Minibinder variants against a bacterial DUF5615 domain-containing protein

The site on this bacterial DUF5615 domain-containing protein posed a problem of mixed chemistry. A binder had to meet a strand edge with exposed backbone groups, a helix bearing both nonpolar and charged side chains, and a C-terminal tail rich in proline and basic residues. All structures and effects on binding described here were computed rather than measured.

Target sequence: MNFLLDQGLPRSAISHLQLAGHDAVHVADLGQSRATDETILKLAIDSERVVVTLDADFHALLAAGASTSPSVIRIRIEGLKGPEIANIILQVVALTEKDIQQGAAVSVTSNAIRVRSLPLGQRPKLPK

Starting minibinder, 85 residues: HIPTMAERIIERVKKLVQGAKVREVEENGKRWALMTGKVLEKDILEVLNLLHMLKKGTSYEIIPKRSKKTGEISYDVDIAVELDQ

Predicted structure:
């Protein structure tokens, strides 16, 4: 699977993903460290990549546009190093790869993986 | 009544979900099935693959749990499926 990691993520996660057999790039490796979230989404579409971020703004942009791509994985866990980020991505993909390939907004907390097929904003919230 | 694709998929998923609780709701002009329960490790990929067959309106949340006694993994699941497909 092909990943695009935004500015908020450690570049050291890239090598761990590559060792696991995934094509991964960081926005800094593309000279795009100052890119807007909208530009990053476009780069992901053009390169057929899944965006990985810590930031809520990507999911909000997908919802606002009723977008069907790209898929975005938002990690909602603080204080993680590159290897830990990569391991989370690998665990998410092991369970949800088919949904991510079709178009999904994914949220990961310390205790849960949430997946919503794109486009967003057309579903009831799941009660807890 | 001839069951839709979503209704057939929900019935198959329900058989794999232990303690399944299913409700129907209407929101945003669409009908939804909401399902909660527990899925054994051996069954989680079959559940997710069944949900993937649906082209519309699927979301889910999964919470991994490990038994302290046996070390076995299971998943608490919350699933929402749009019924009109």
């Amino acid at each position: 699977m092909n990943f695009l990691l935004d500015q908020g993520l450690p570049r050291s996660a890239i090598s761990h993903l590559q060792l696991a057999g995934h094509d991964a790039v960081h926005v800094a490796d593309l000279g795009q460290s100052r890119a807007t979230d909208e530009t990053i989404l476009k780069l992901a579409i053009d390169s057929e990549r899944v965006v990985v971020t810590l930031d809520a703004d990507f999911h909000a942009l997908l919802a606002a546009g009723a977008s069907t791509s790209p898929s975005v994985i938002r990690i909602r866990i603080e204080g993680l190093k590159g290897p830990e980020i990569a391991n989370i991505i690998l665990q998410v993909v092991a369970l949800t790869e088919k949904d991510i390939q079709q178009g999904a907004a994914v949220s990961v907390t310390s205790n849960a993986i949430r997946v919503r097929s794109l486009p967003l904003g057309q579903r009831p919230k799941l009660p807890k | 009544h001839i069951p839709t694709m979503a209704e057939r998929i929900i019935e198959r998923v329900k058989k794999l979900v232990q303690g399944a609780k299913v409700r129907e709701v209407e929101e945003n002009g669409k009908r939804w099935a909401l399902m909660t329960g527990k899925v054994l490790e051996k069954d989680i990929l079959e559940v997710l693959n069944l949900l993937h067959m649906l082209k519309k309106g699927t979301s889910y949340e999964i919470i991994p749990k490990r038994s302290k006694k046996t070390g076995e993994i299971s998943y608490d699941v919350d699933i929402a499926v749009e019924l009109d497909q």

In the starting model, the binder's third strand paired with the target's strand, its second helix lay against the target's helix, and its first two strands met the tail. Each design was made from the running best, initially this starting sequence, and compared with it.

The first design carried N28Q in a binder loop, where Asn28 only grazed target Gln122. Computed binding was essentially unchanged, and the mutation was not kept. Gln28 made the same marginal contact, so the longer amide appeared to add nothing.

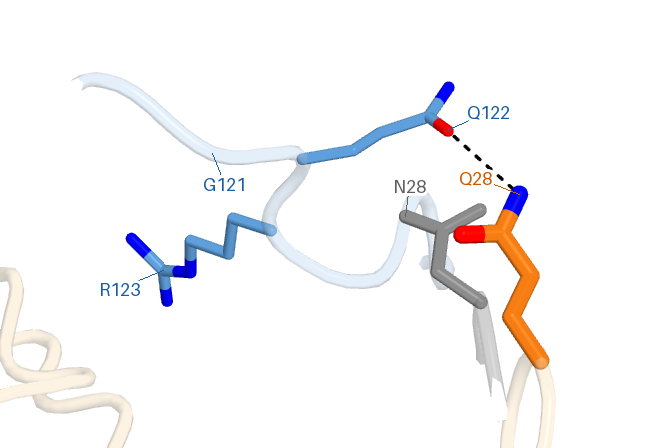
N28Q near target Gly121, Gln122 and Arg123, with the old side chain in gray, the new one in orange and target residues in blue. Only one of the repeated predictions is pictured each time, with dashes for its possible hydrogen bonds; the text follows the consensus of the predictions, so the two can differ.

A80S added a hydroxyl in the binder's fourth strand, where Ala80 had no persistent contact with the target. The design was predicted to bind about as well as the start, which remained the running best. Ser80 reached target Arg123, but this contact with the tail seemed to be worth little.

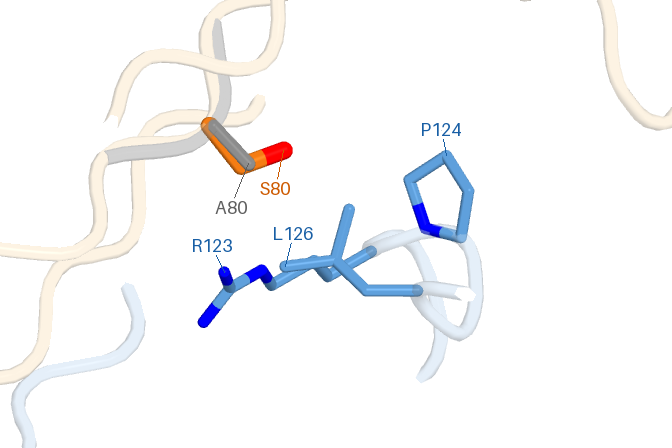
A80S with target Arg123, Pro124 and Leu126.

I62A shortened a third-strand residue that lay against target Leu95 and Ile113 and formed a backbone hydrogen bond with the latter. Computed binding went down, and Ile62 was retained. Alanine preserved the backbone bond but lost the side-chain contacts, and binder Tyr60 no longer touched target Thr96. Strand pairing probably needed the support of buried nonpolar surface here.

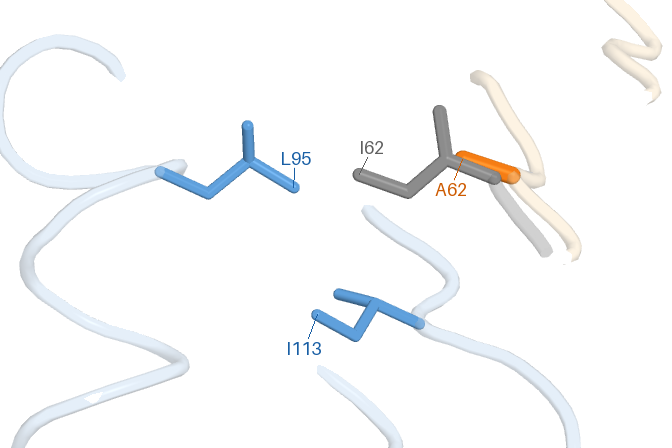
I62A beside target Leu95 and Ile113.

Y60R changed the middle of the same strand. Binder Tyr60 had contacted target Thr96, Asp99 and Val115, hydrogen bonding to Asp99 through its side chain and to Val115 through its backbone. The design was predicted to bind far more weakly and was set aside. Arg60 kept the Val115 contacts and formed a salt bridge with Asp99, but it lost Thr96, and the side chain of binder Ile62 parted from target Ile113. A charge pair was apparently a poor substitute for an aromatic ring between the target's helix and strand, perhaps because partly burying arginine is costly.

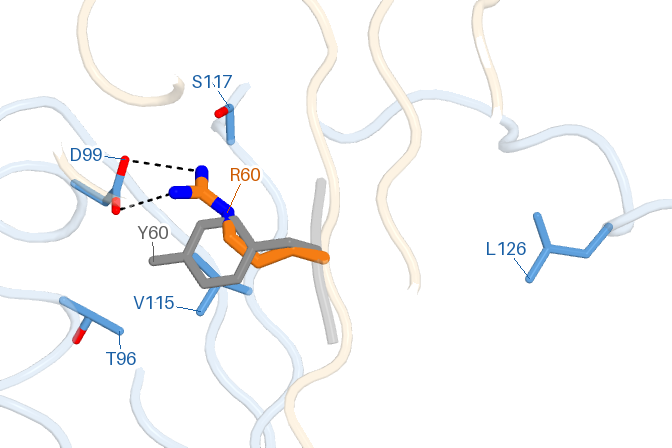
Y60R among target Thr96, Asp99, Val115, Ser117 and Leu126.

I79G removed a fourth-strand side chain that made no lasting contact with the target. Computed binding fell, so Ile79 stayed. Gly79 did not engage the target either, while binder Tyr60 lost its contact with target Thr96. The effect was probably indirect, since glycine favors strands poorly and could have loosened the fold behind the interface.

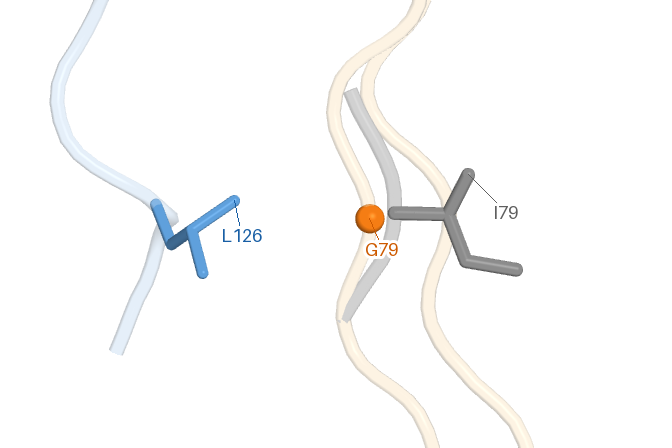
I79G shown with target Leu126.

E27Y replaced a glutamate in the binder's first strand that rested against target Pro124. Computed binding went up, and this design became the running best. Tyr27 covered both Arg123 and Pro124 of the target. Elsewhere, the backbone of binder Lys56 gained a hydrogen bond to Arg123, and binder His52 lost its bond to target Gln102. A broad ring plausibly suited the proline and the aliphatic part of the arginine better than a carboxylate did.

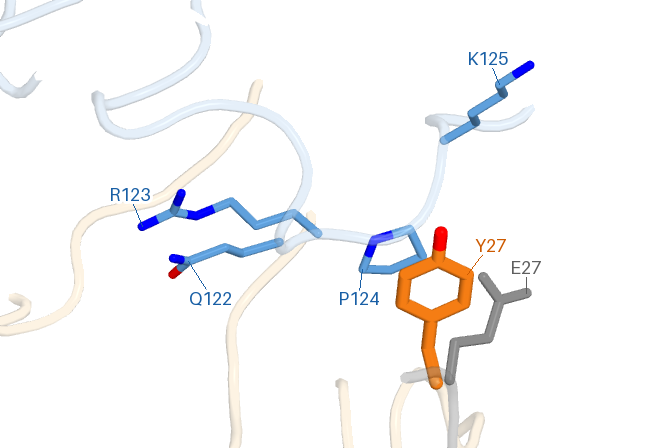
E27Y alongside target Gln122, Arg123, Pro124 and Lys125.

E61K reversed a charge in the third strand, where Glu61 touched target Ala112 and Arg114. The design was predicted to bind more tightly, and the mutation was carried forward. Lys61 kept those contacts and hydrogen bonded to the backbone of target Pro127 and Lys128, despite lying near the like charge of Arg114. Among other shifts, binder Tyr27 reached target Gln122 and binder His52 bonded to target Asp99. The gain may have reflected this particular arrangement of the tail more than any general preference for positive charge at the position.

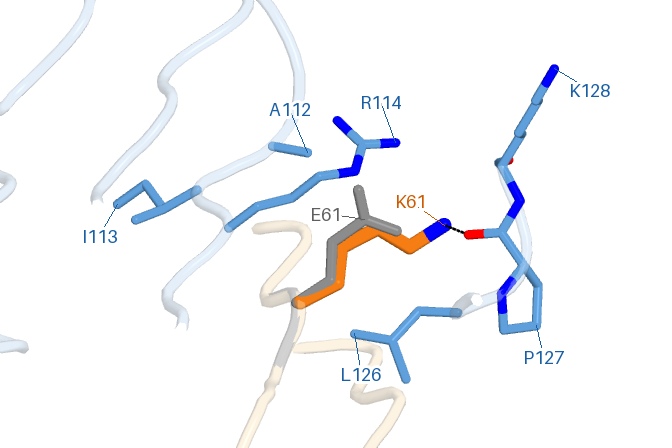
E61K with target Ala112, Arg114, Pro127 and Lys128.

D78R reversed a charge in the fourth strand, at an aspartate that contacted target Pro127. Computed binding rose, and Arg78 joined Tyr27 and Lys61 in the running best. The arginine lay along target Pro127 and Lys128 and hydrogen bonded to the Lys128 backbone. Binder Leu34 and Thr36 also met Pro127, while Lys61 gave up its bond to that residue. The longer, positive side chain probably helped hold the end of the tail against the binder's sheet.

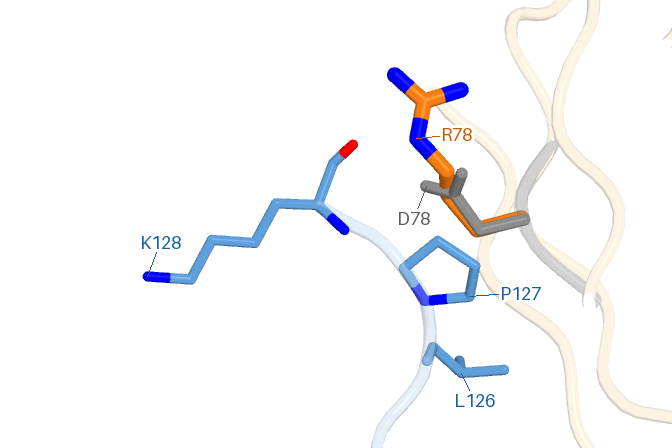
D78R next to target Leu126, Pro127 and Lys128.

T58E and K61M were made together in the third strand. Binder Thr58 had paired through its backbone with target Ser117, and Lys61 had touched target Ala112. Computed binding went down sharply, and neither mutation was kept. Glu58 maintained the pairing, and Met61 contacted target Ala112, Arg114 and Leu126. In the binder's second helix, however, Ile44 and Leu45 lost target Leu95, and His52 no longer rested against target Gln102. A disturbed fit between the helices may have caused the loss, which could not be assigned to either mutation alone.

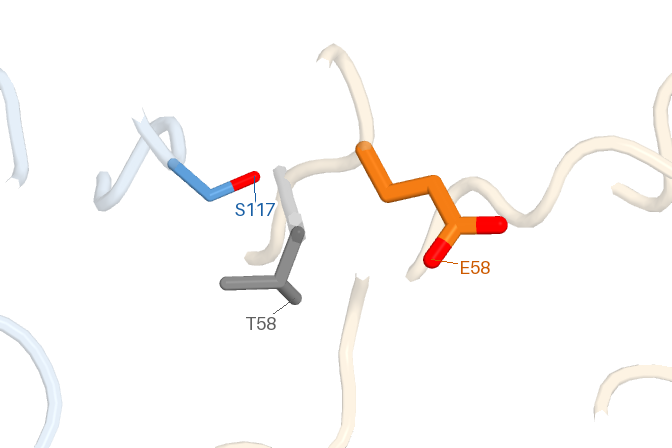
T58E near target Ser117, with the old binder laid onto the new pose.

Y60N put a small amide in place of the binder tyrosine that contacted target Thr96, Asp99 and Val115. This design was predicted to bind more weakly and was dropped. Asn60 retained only the backbone bond to Val115. Binder Ile62 also lost its side-chain contacts with target Leu95 and Ile113, and binder His52 its bond to Asp99. Asparagine was likely too short to fill the space or support its neighbors.

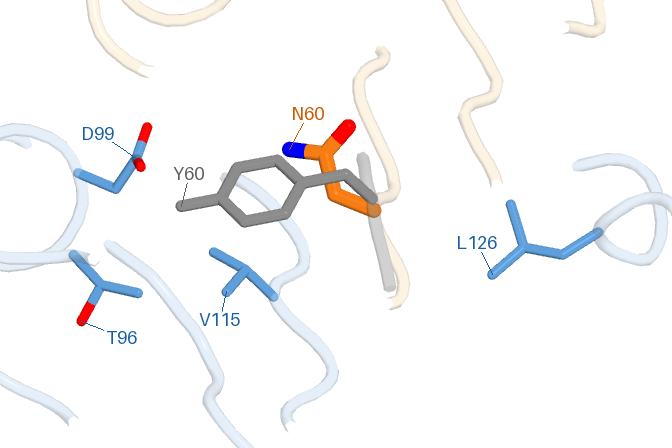
Y60N with target Thr96, Asp99, Val115 and Leu126.

Y60F removed only the hydroxyl through which the same tyrosine bonded to target Asp99. Computed binding went down, leaving Tyr60 in place. Phe60 still touched target Thr96, Asp99 and Val115, but neither it nor binder His52 hydrogen bonded to Asp99. Taken with the arginine and asparagine variants, this suggested that the position needed both the ring and its polar tip.

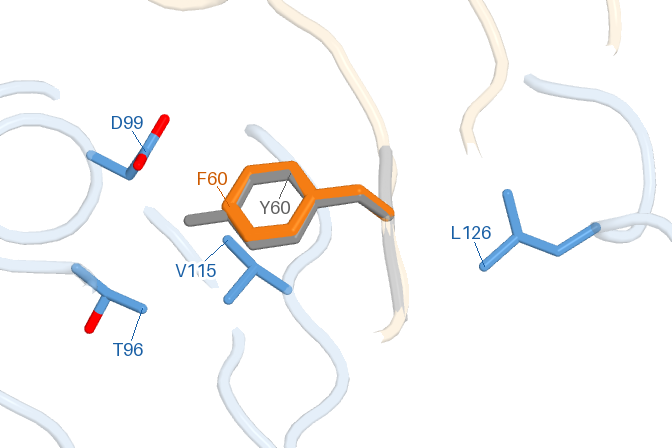
Y60F amid target Thr96, Asp99, Val115 and Leu126.

S59N enlarged a third-strand serine that only brushed target Val115, Arg116, Arg123 and Leu126. Predicted binding stayed about level, and Ser59 was retained. Asn59 hydrogen bonded to target Arg114 and the Pro124 backbone and touched Arg123 and Leu126. The added contacts brought no evident benefit, possibly because the new hydrogen bonds merely replaced bonds to water.

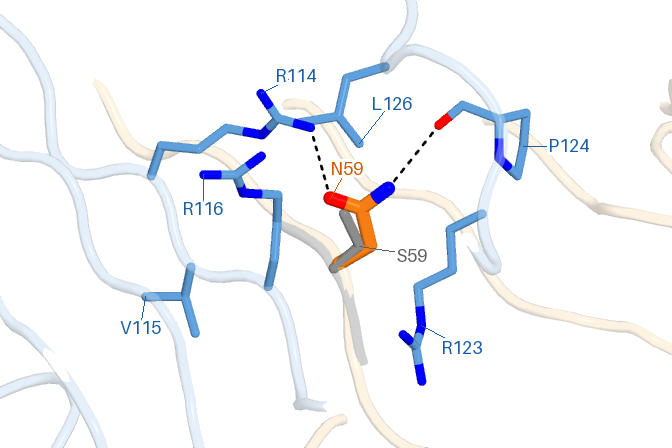
S59N with target Arg114, Val115, Arg116, Arg123, Pro124 and Leu126.

H52A and T58V were combined in the next design. His52, in the binder's second helix, had contacted target Lys98 and Gln102 and hydrogen bonded to Asp99 and Gln102, while Thr58 had paired with target Ser117. The design was predicted to bind more tightly, and both mutations entered the running best. Ala52 still touched Lys98 and bonded to Gln102 through its backbone. Val58 kept the pairing and gained a backbone hydrogen bond to target Arg123, and binder Gly57 bonded to Ser117, although binder Tyr60 and Ile62 lost target Thr96 and Leu95, respectively. Alanine favors helices and valine favors strands, so either might have steadied the local backbone, but their contributions were not separated.

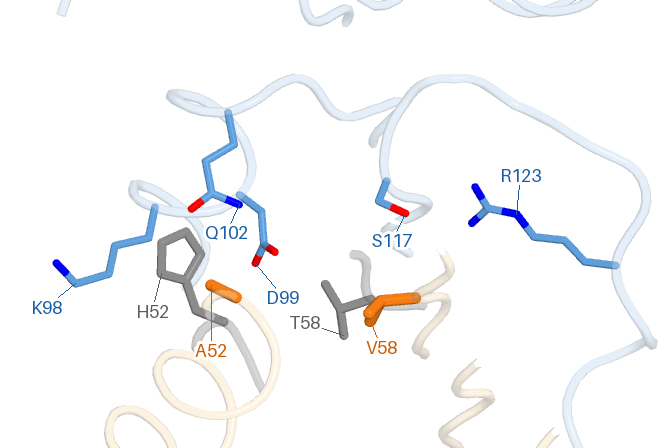
H52A and T58V with target Lys98, Asp99, Gln102, Ser117 and Arg123.

K56G removed the side chain of a binder loop residue in glancing contact with target Ser117. Computed binding hardly moved, and the mutation was not adopted. Gly56 remained just as peripheral, while the bond from binder Gly57 to Ser117 and the packing of binder Asn28 against target Gln122 disappeared. Neither these contacts nor the lysine seemed essential.

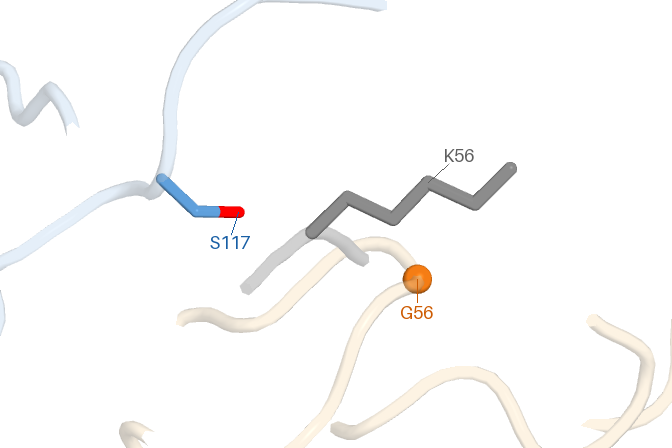
K56G beside target Ser117.

Y27F took the hydroxyl from the first-strand tyrosine lying across target Gln122, Arg123 and Pro124. The design was predicted to bind about equally well, and Tyr27 stayed. Phe27 covered the same residues, although binder Val25 and Asn28 lost contacts with the tail. The earlier gain at this position therefore probably came from the ring, in contrast to position 60, where the hydroxyl also mattered.

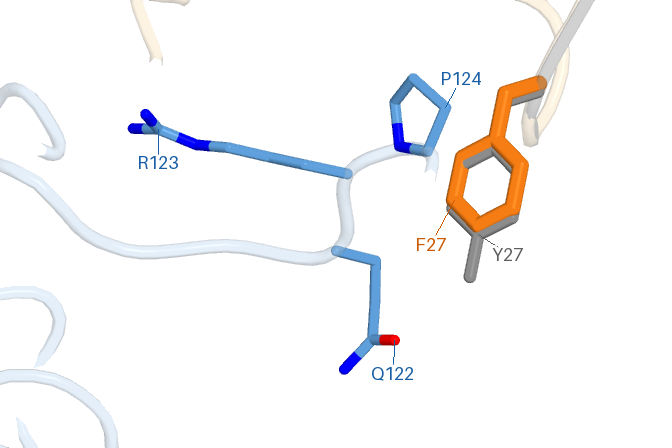
Y27F alongside target Gln122, Arg123 and Pro124.

I63M altered a third-strand residue that skimmed target Asn111 and Ala112. There was no appreciable change in computed binding, and the running best stood. Met63 made steadier contact with Ala112, but so small a side chain presumably offered little surface to bury.

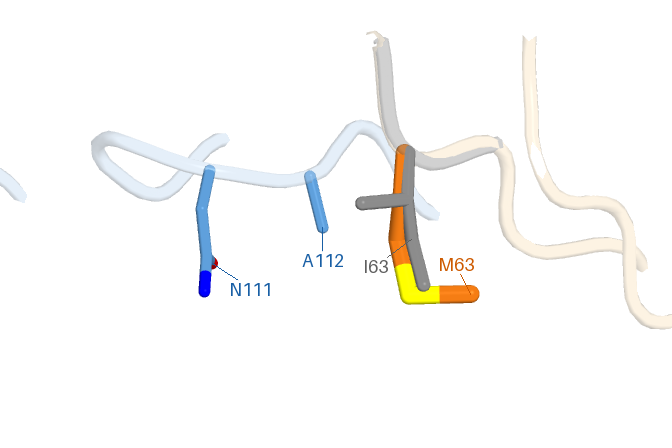
I63M near target Asn111 and Ala112.

A80V added bulk to the fourth-strand alanine, which now lay just within reach of target Leu126. Computed binding remained similar, so Ala80 was kept. Val80 contacted target Pro124 and Leu126, while binder Val25 lost Pro124 and binder Asn28 eased away from target Gln122. Contacts with the tail may simply have been traded, and, as with serine, the position appeared tolerant.

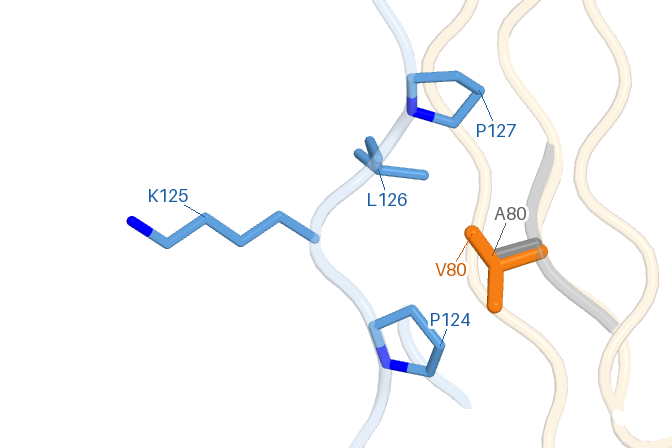
A80V with target Pro124, Lys125, Leu126 and Pro127.

K61E restored the original glutamate in the third strand, where Lys61 now touched target Ala112 and Arg114. This design was predicted to bind about as tightly as the running best, which retained Lys61. Glu61 made the same contacts. The lysine's earlier hydrogen bonds to the tail were already absent in this background, so its advantage may have faded once binder Arg78 engaged that region.

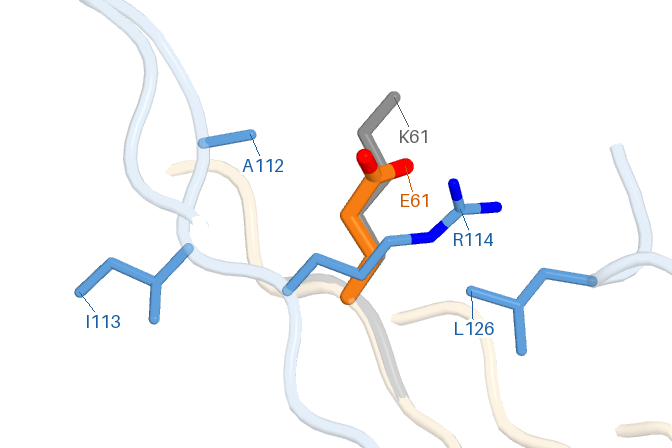
K61E beside target Ala112, Ile113, Arg114 and Leu126.

L45F introduced a ring in the binder's second helix, where Leu45 leaned against target Leu95. Computed binding was little changed, and the mutation was not taken forward. Phe45 touched target Ala94 as well as Leu95, and binder Ser59 met target Leu126. Leucine apparently already supplied enough nonpolar surface for this patch.

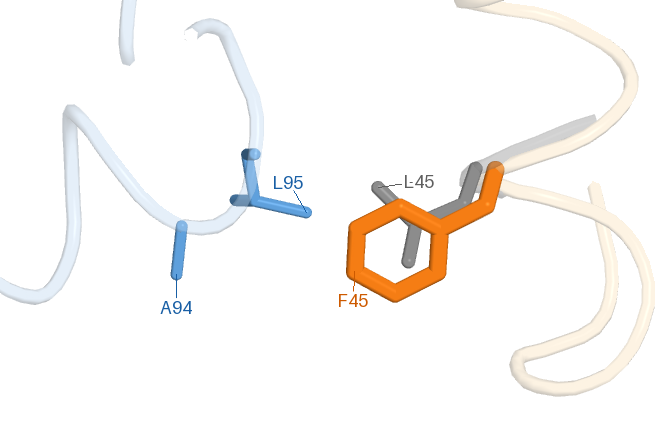
L45F next to target Ala94 and Leu95.

The best design overall carried E27Y, H52A, T58V, E61K and D78R. It was predicted to bind far more tightly than the start, and its interface was modelled with confidence.

Final sequence: HIPTMAERIIERVKKLVQGAKVREVEYNGKRWALMTGKVLEKDILEVLNLLAMLKKGVSYKIIPKRSKKTGEISYDVRIAVELDQ

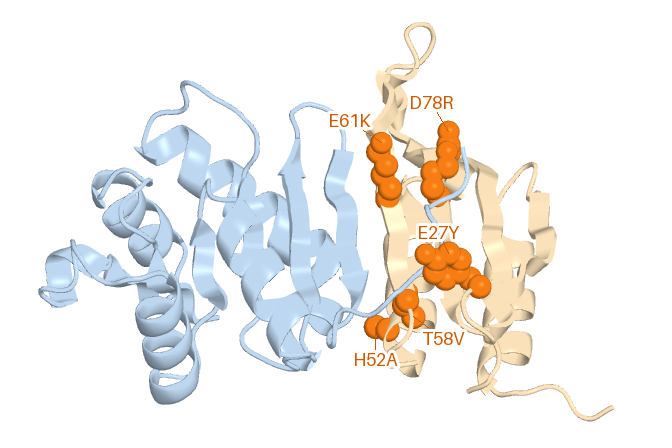
The whole final complex, with the target in pale blue, the binder in pale orange and the side chains that differ from the start as orange spheres.

Taken together, the predictions favored a binder strand whose backbone at positions 58, 60 and 62 paired with target Ser117, Val115 and Ile113. Tyrosine was preferred at binder position 60, with its ring against target Val115 and its hydroxyl bonded to Asp99, and the nonpolar bulk of isoleucine was preferred to alanine at 62. Binder Ile44, Leu45 and Leu48 covered target Leu95, with no benefit from a larger ring at 45. Ala52 and Val58 were favored as a pair.

Along the target's tail, the predictions favored an aromatic ring at binder position 27 against Arg123 and Pro124, and an arginine at 78 reaching Pro127 and Lys128. In the final background, position 61 accepted either lysine or glutamate, and the mutations tried at 28, 56, 59, 63 and 80 made little difference even when they added contacts. The changes to avoid, by computed binding, were replacing Tyr60, even with a residue able to form a salt bridge, shortening Ile62, placing glycine in the supporting strand at 79, and combining Glu58 with Met61.